Client: The target is a eukaryotic peptidylprolyl isomerase: MPIDIGISEADLEKRGYILHTTKPGAAGGVKPTEGKKIVMSYKGMLVDGTVFDQSERFETLIGVGAVIGGWDKGVMEMTVGQEGRLVCHHTHAYGADGDPTPPAIPPFATLVFDVKLLNIL

The starting nanobody is: EVQLLESGGGLVQPGGSLRLSCAASGRTSSINLMGWFRQAPGKGREFVATINWRSGITYYGDSVKGRFTISRDNSKNTAYLQMNSLRAEDTAVYYCAALVPLDDRRPLLVTEEYWGQGTQVTVSS

The two are predicted to dock like this:
């Protein structure tokens, strides 16, 4: 069964990504700003449910092009403690090329990430 | 591993220009992203600019948009930062950074950071 991405493919293409909050962060919480180093947990899936990557603790610079475009934009909307489902159109992910490294990400793939923002360092 | 050598820093008057270079050596074939961060005394490290090594797509910090331009020469494994219209608040140590996938299977989501030693830029009359 395909994952319900909660948005039409046409609307996702227009937006490039969408973040569905599944657990809010603390009220008035801090969001990452460009260039900050953040700590995340995530599970990355194709729309058919195939898991291509996951981590319980992943550190990255955000907003600087170090990660795919949907992360750079979507994660900067999160506050610490927030959990969400981040859906990335292929133009904000691996695009027409995909990634052949097994488990492969096919060309033009929409990606679904279950994410939690653990900390801003 | 990857080593980064910054050059081109110095003293310049307000309104002047300076061009920084960052030459990468070692395992450079794996570099995904190169860029610049800066740190003024008593402040945290601030994002300046990055360039995606394969695509050439650039990103700029809000404080430098319109004044700084990042570029690359893949054949020399070198990034360049052209800094125009310099101001006193641009005074900082500028650090080159390179991001290399930690896990070749998912390079854009798993990265390792390499940093240069820093080069001083001082904007003073």
């Amino acid at each position: 069964m395909p994952i319900d991405i909660g948005i039409s493919e046409a609307d996702l293409e227009k937006r490039g990504y969408i973040l569905h909050t599944t657990k809010p962060g603390a009220a008035g919480g801090v969001k990452p700003t460009e260039g900050k180093k953040i700590v995340m947990s995530y599970k990355g899936m194709l729309v058919d449910g195939t898991v291509f990557d996951q981590s319980e603790r992943f550190e990255t610079l955000i907003g600087v092009g170090a990660v795919i475009g949907g992360w750079d934009k979507g994660v900067m909307e999160m506050t610490v403690g927030q959990e969400g489902r981040l859906v990335c159109h292929h133009t904000h992910a691996y695009g027409a090329d995909g990634d052949p490294t097994p488990p492969a990400i096919p060309p033009f793939a929409t990606l679904v990430f279950d994410v939690k923002l653990l900390n801003i360092l | 591993e990857v080593q980064l050598l910054e050059s081109g820093g110095g003293l310049v008057q307000p309104g002047g220009s300076l061009r920084l270079s960052c030459a990468a050596s070692g395992r450079t074939s794996s570099i995904n992203l190169m860029g610049w961060f800066r740190q003024a005394p008593g402040k945290g490290r601030e994002f300046v600019a990055t360039i995606n090594w394969r695509s050439g797509i650039t990103y700029y910090g809000d404080s430098v948009k319109g004044r700084f331009t990042i570029s690359r020469d893949n054949s020399k494994n070198t990034a360049y930062l052209q800094m125009n219209s310099l101001r006193a608040e641009d005074t900082a140590v500028y650090y080159c950074a390179a991001l290399v996938p930690l896990d070749d299977r998912r390079p854009l989501l798993v990265t390792e950071e390499y940093w240069g030693q820093g080069t001083q830029v001082t904007v003073s009359s």

How does it sit?

Consultant: All structures and outcomes here are computed estimates, awaiting experimental confirmation. Numbering runs sequentially along each chain, without an antibody scheme.

Binder L33, F47, T50 and Y59 gather around the target's V64–A66 loop, while binder F37 and L99 rest against target L61. In CDR3, R106 forms a salt bridge with target D99, E113 forms another with target K37, and L108 lies against target I68 and Y94.

Client: What about D104N with R105Y? In CDR3, D104 grazes target T101 and R105 leans on it.

Consultant: Predicted affinity is about the same, so the start remains the running best. N104 has no stable contact and Y105 only brushes target T101, suggesting neither original charge is essential here.

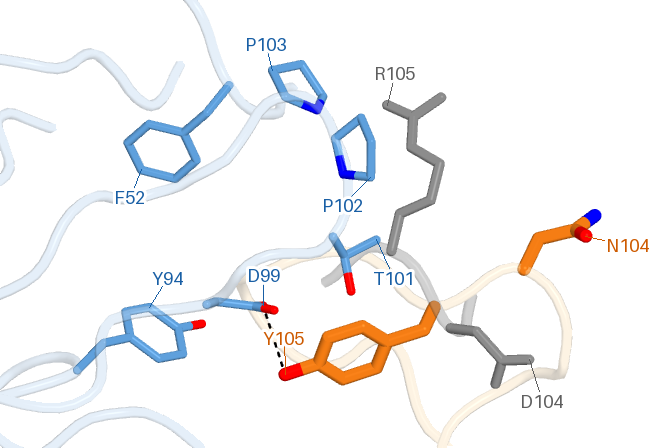
Binder swaps R105Y and D104N, old side chains gray and new orange, with target residues including D99 and T101 in blue. Dashes in these pictures mark polar contacts in a single prediction; a bond that most other predictions lack is treated as absent in the text.

Client: And R105S with E113I? R105 touches target T101, while E113 pairs with target K37 and contacts L61.

Consultant: This variant ranks worse. S105 loses its contact, and I113 keeps target L61 but gives up the salt bridge. Binder P107 and L108 gain aromatic contacts, apparently too little compensation, though either swap could be responsible.

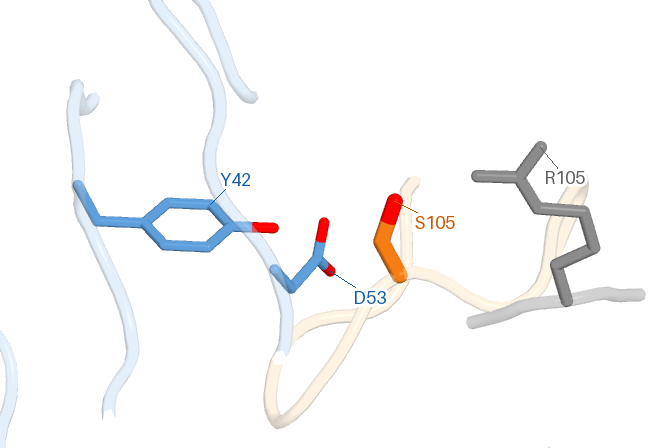
R105S with target Y42 and D53, the old binder overlaid on the new pose.

Client: What happens with L33W and D104N? L33, in CDR1, sits against target V64, G65 and A66; D104 skims target T101.

Consultant: Predicted affinity is far lower, and no reliable pose emerges. Since D104N is tolerated alongside R105Y, the likelier cause is tryptophan crowding the target loop.

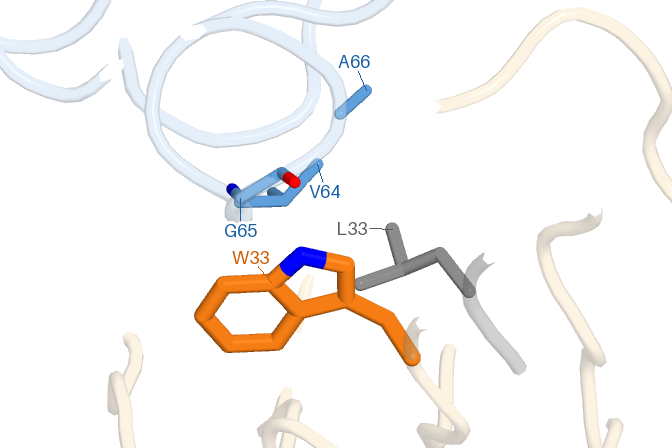
L33W beside target V64, G65 and A66.

Client: How about L109G, V110G and T111E in CDR3? L109 rests on target V67, while V110 and T111 graze target F58 and A66, respectively.

Consultant: The variant comes out ahead in the prediction and becomes the running best. G109 makes a backbone-to-backbone hydrogen bond with target A66, G110 and E111 lightly touch the target's F58–T60 strand, and binder F47 leaves target G35. The glycines may let CDR3 settle differently, but no single swap can take the credit.

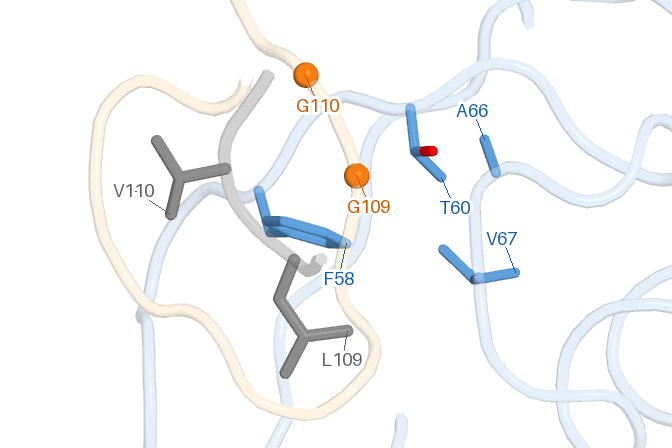
L109G and V110G with target F58, T60, A66 and V67, the old binder overlaid on the new pose.

Client: From there, what do R105Y and G109L do? R105 now brushes target D53, S55, F58 and Y94, and G109 has that backbone bond.

Consultant: They are predicted to diminish binding sharply. Both new residues make only glancing contacts, the bond to target A66 goes, and binder D62 loses its bond to target E34. The loop may need glycine's flexibility at 109, although R105Y could contribute.

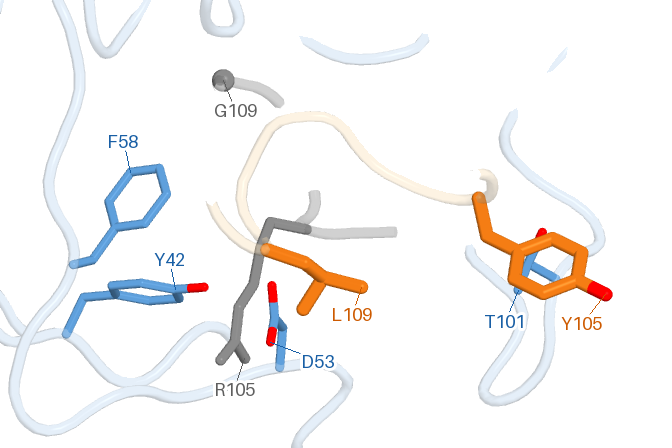
G109L and R105Y with target Y42, D53, F58 and T101, the old binder overlaid on the new pose.

Client: What about R105T, R106P and P107T? Next to the lightly engaged R105, R106 pairs with target D99 and hydrogen-bonds to D53, T101 and P103. P107 contacts target Y42, F58, V67 and W71, and bonds to the I68 backbone.

Consultant: Together they rank worse. P106 merely rests on target P103, and T107 moves to target F52, D53 and Y94. Losing arginine's polar network and proline's fit among the aromatics could both matter.

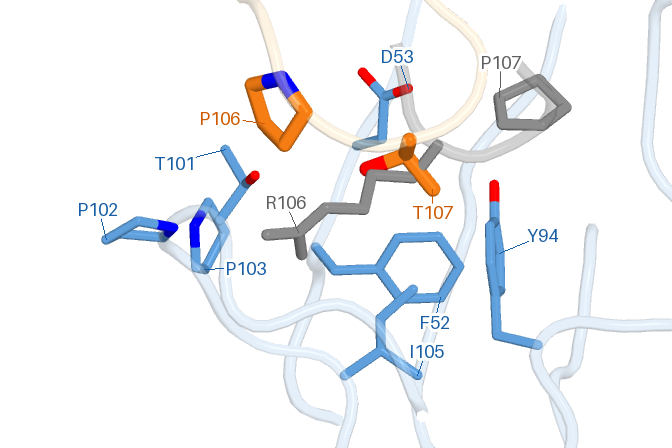
R106P and P107T with target residues including F52, D53, Y94 and P103, the old binder overlaid on the new pose.

Client: And R54S with R105T? R54, in CDR2, has no lasting target contact, and R105 has only those light touches.

Consultant: Predicted affinity is higher, making this the running best. S54 stays unengaged and T105 grazes target T101 and P102. Nearby, binder R106 gains a salt bridge with target D53 and a bond to the Q54 backbone, while the backbone of binder L108 bonds to target Y42. The benefit may therefore be indirect, through a repositioned CDR3.

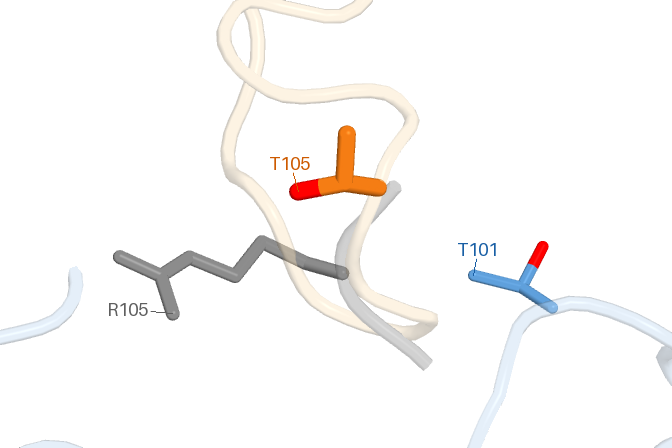
R105T with target T101, the old binder overlaid on the new pose.

Client: How do N32R, L108H and E113M fare? N32 has no regular partner, E113 pairs with target K37, and L108 nestles among target Y42, F58, V67, W71 and F113.

Consultant: They come out far behind in the prediction, without a trustworthy pose. Putting polar histidine into a hydrophobic pocket while removing a salt bridge is a plausible cause, but the effects cannot be separated.

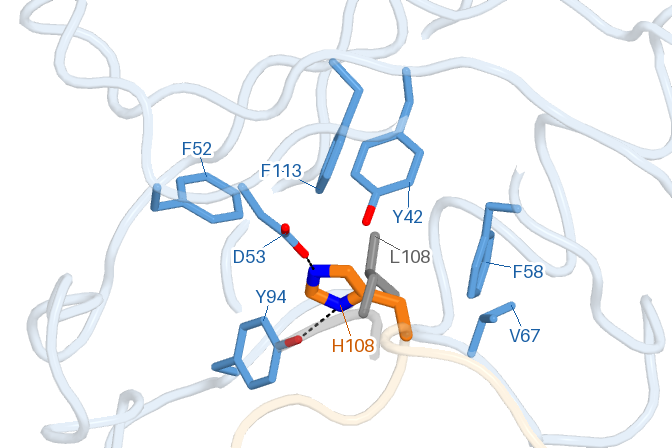
L108H among target residues including Y42, F58, V67 and F113.

Client: What about L33F with R106E? L33 lies along target V64–A66, and R106 engages target D53 and Q54.

Consultant: This pair ranks far worse, and its placement is uncertain. Glutamate might repel target D53, and phenylalanine, like tryptophan, might be too bulky at 33.

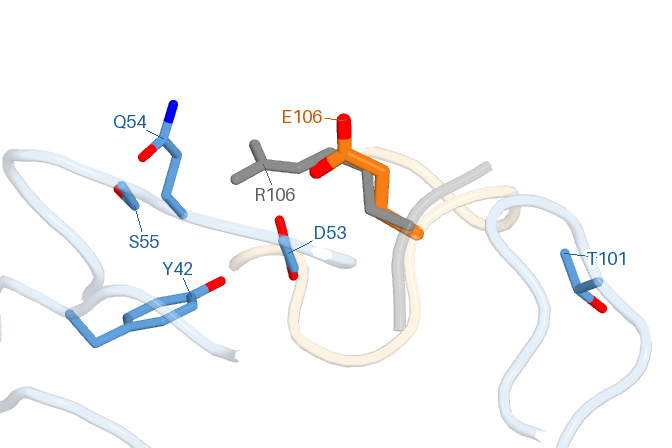
R106E with target residues including D53, Q54 and S55.

Client: And N32Y alone? That CDR1 asparagine has no consistent target contact.

Consultant: It is predicted to boost binding and joins the running best. Y32 lies against target A66 and hydrogen-bonds to its backbone, and binder L99 also gains contact with A66. Tyrosine seems to span a gap that asparagine cannot.

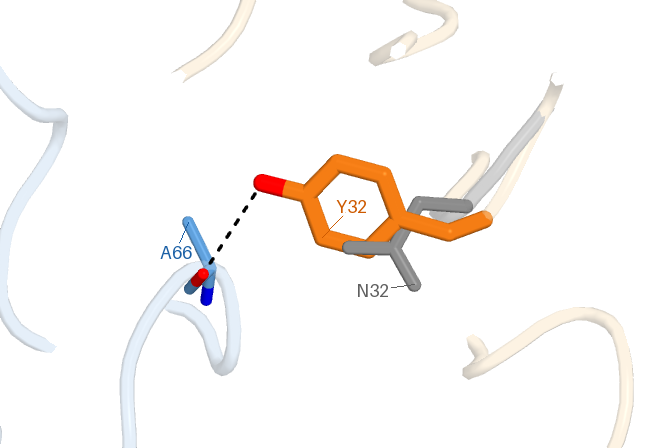
N32Y beside target A66.

Client: What does Y59L do? This CDR2 tyrosine covers target V64 and G65.

Consultant: It ranks about level, so the running best keeps Y59. L59 retains only target V64. Binder E111 gains a salt bridge with target K37, while binder L33 loses contact with target V64 and A66, so gains and losses may cancel.

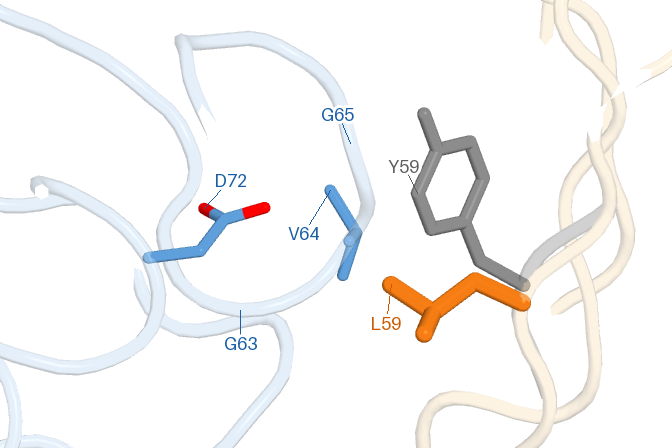
Y59L with target G63, V64, G65 and D72.

Client: How about Y32E, Y59N and T105S? Y32 holds target A66, Y59 covers target V64 and G65, and T105 skims target T101 and P102.

Consultant: Predicted affinity is much lower. E32 has no stable contact, binder L99 leaves target A66, N59 keeps only target V64, and S105 grazes target P102. The loss around A66 probably matters, though the other swaps may add to it.

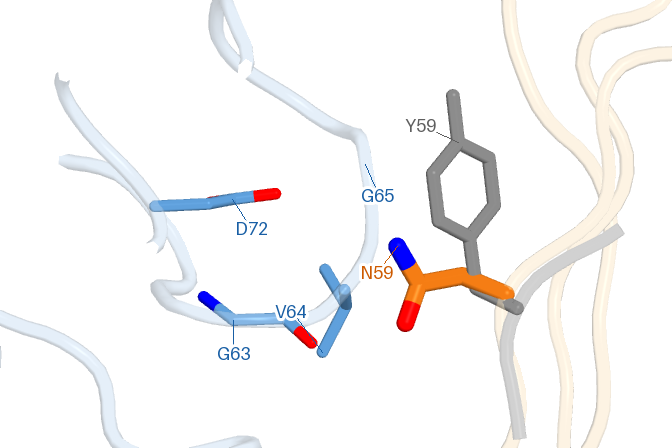
Y59N with target G63, V64, G65 and D72.

Client: And E111T, restoring the starting residue? E111 now rests on target T60, hydrogen-bonding to it and to the backbone of target L61.

Consultant: That variant comes out far behind in the prediction. T111 makes no lasting contact, presumably because threonine is too short to reach the strand. This lone swap shows how much the glutamate matters in the current design.

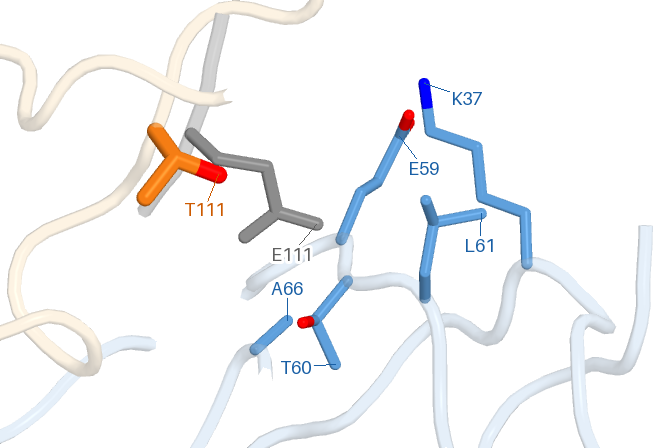
E111T with target residues including K37, T60 and L61.

Client: What about D104G? D104 only brushes target T101.

Consultant: The swap is predicted to diminish binding. G104 has no regular partner, and binder R106 loses its hold on target D53 and Q54. Glycine may loosen the stretch that positions R106, whereas the similarly shaped asparagine tolerated earlier may preserve it.

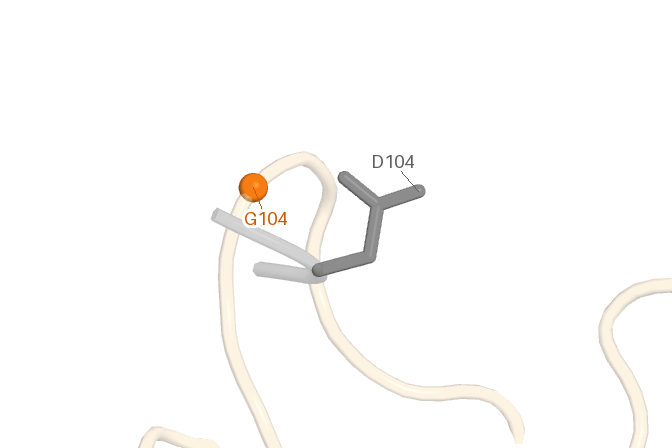
D104G on the binder, with no target residue near enough to draw.

Client: And D104R with L108G? D104 grazes target T101; L108 sits among target Y42, F58, W71 and F113, its backbone bonding to Y42 and D53.

Consultant: The variant ranks worse. R104 gains a salt bridge with target D99 and leans on T101, but G108 makes only faint contacts, and binder R106 loses its salt bridge to target D53. Vacating the aromatic pocket plausibly outweighs the new charge pair.

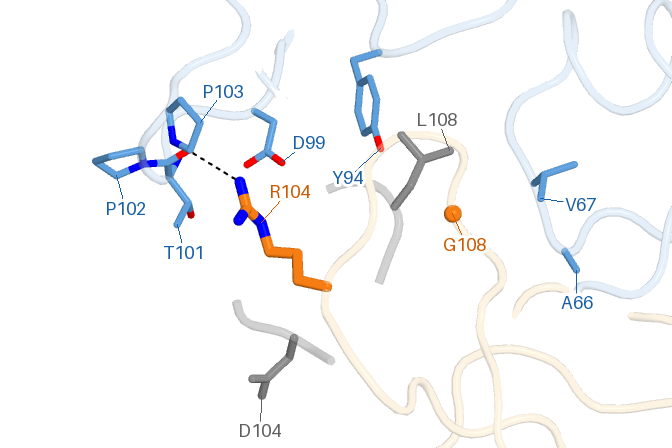
L108G and D104R with target residues including V67, Y94, D99 and T101.

Client: Which design is best overall?

Consultant: The one carrying N32Y, R54S, R105T, L109G, V110G and T111E. It ranks far better than the start, with a confidently predicted interface: EVQLLESGGGLVQPGGSLRLSCAASGRTSSIYLMGWFRQAPGKGREFVATINWSSGITYYGDSVKGRFTISRDNSKNTAYLQMNSLRAEDTAVYYCAALVPLDDTRPLGGEEEYWGQGTQVTVSS

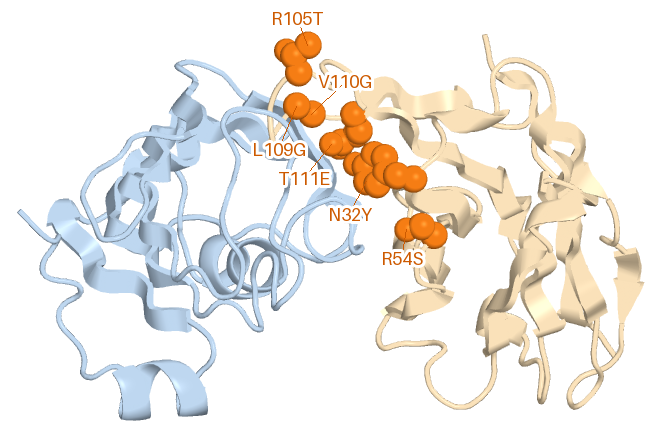
The whole final complex, target pale blue and binder pale orange, with side chains that differ from the start as orange spheres.

Client: So what does this target want from a binder?

Consultant: At the target's V64–A66 loop, the predictions favor a tyrosine at binder position 32 that reaches the backbone, leucine at 33, and either tyrosine or leucine at 59, supported by binder F37, F47, T50 and L99.

In CDR3, they favor arginine at 106 for target D53, proline at 107 against target F52, leucine at 108 for the aromatic pocket, and flexible glycines at 109 and 110. Glutamates at 111 and 113 suit target T60 and K37, respectively. Single swaps support Y32 and E111 most directly; most other preferences are inferred from contacts and combined swaps.

The predictions disfavor glycine at binder 104 and threonine at 111, along with variants that put bulky aromatics at 33, replace R106 or L108, or remove the charge at 113.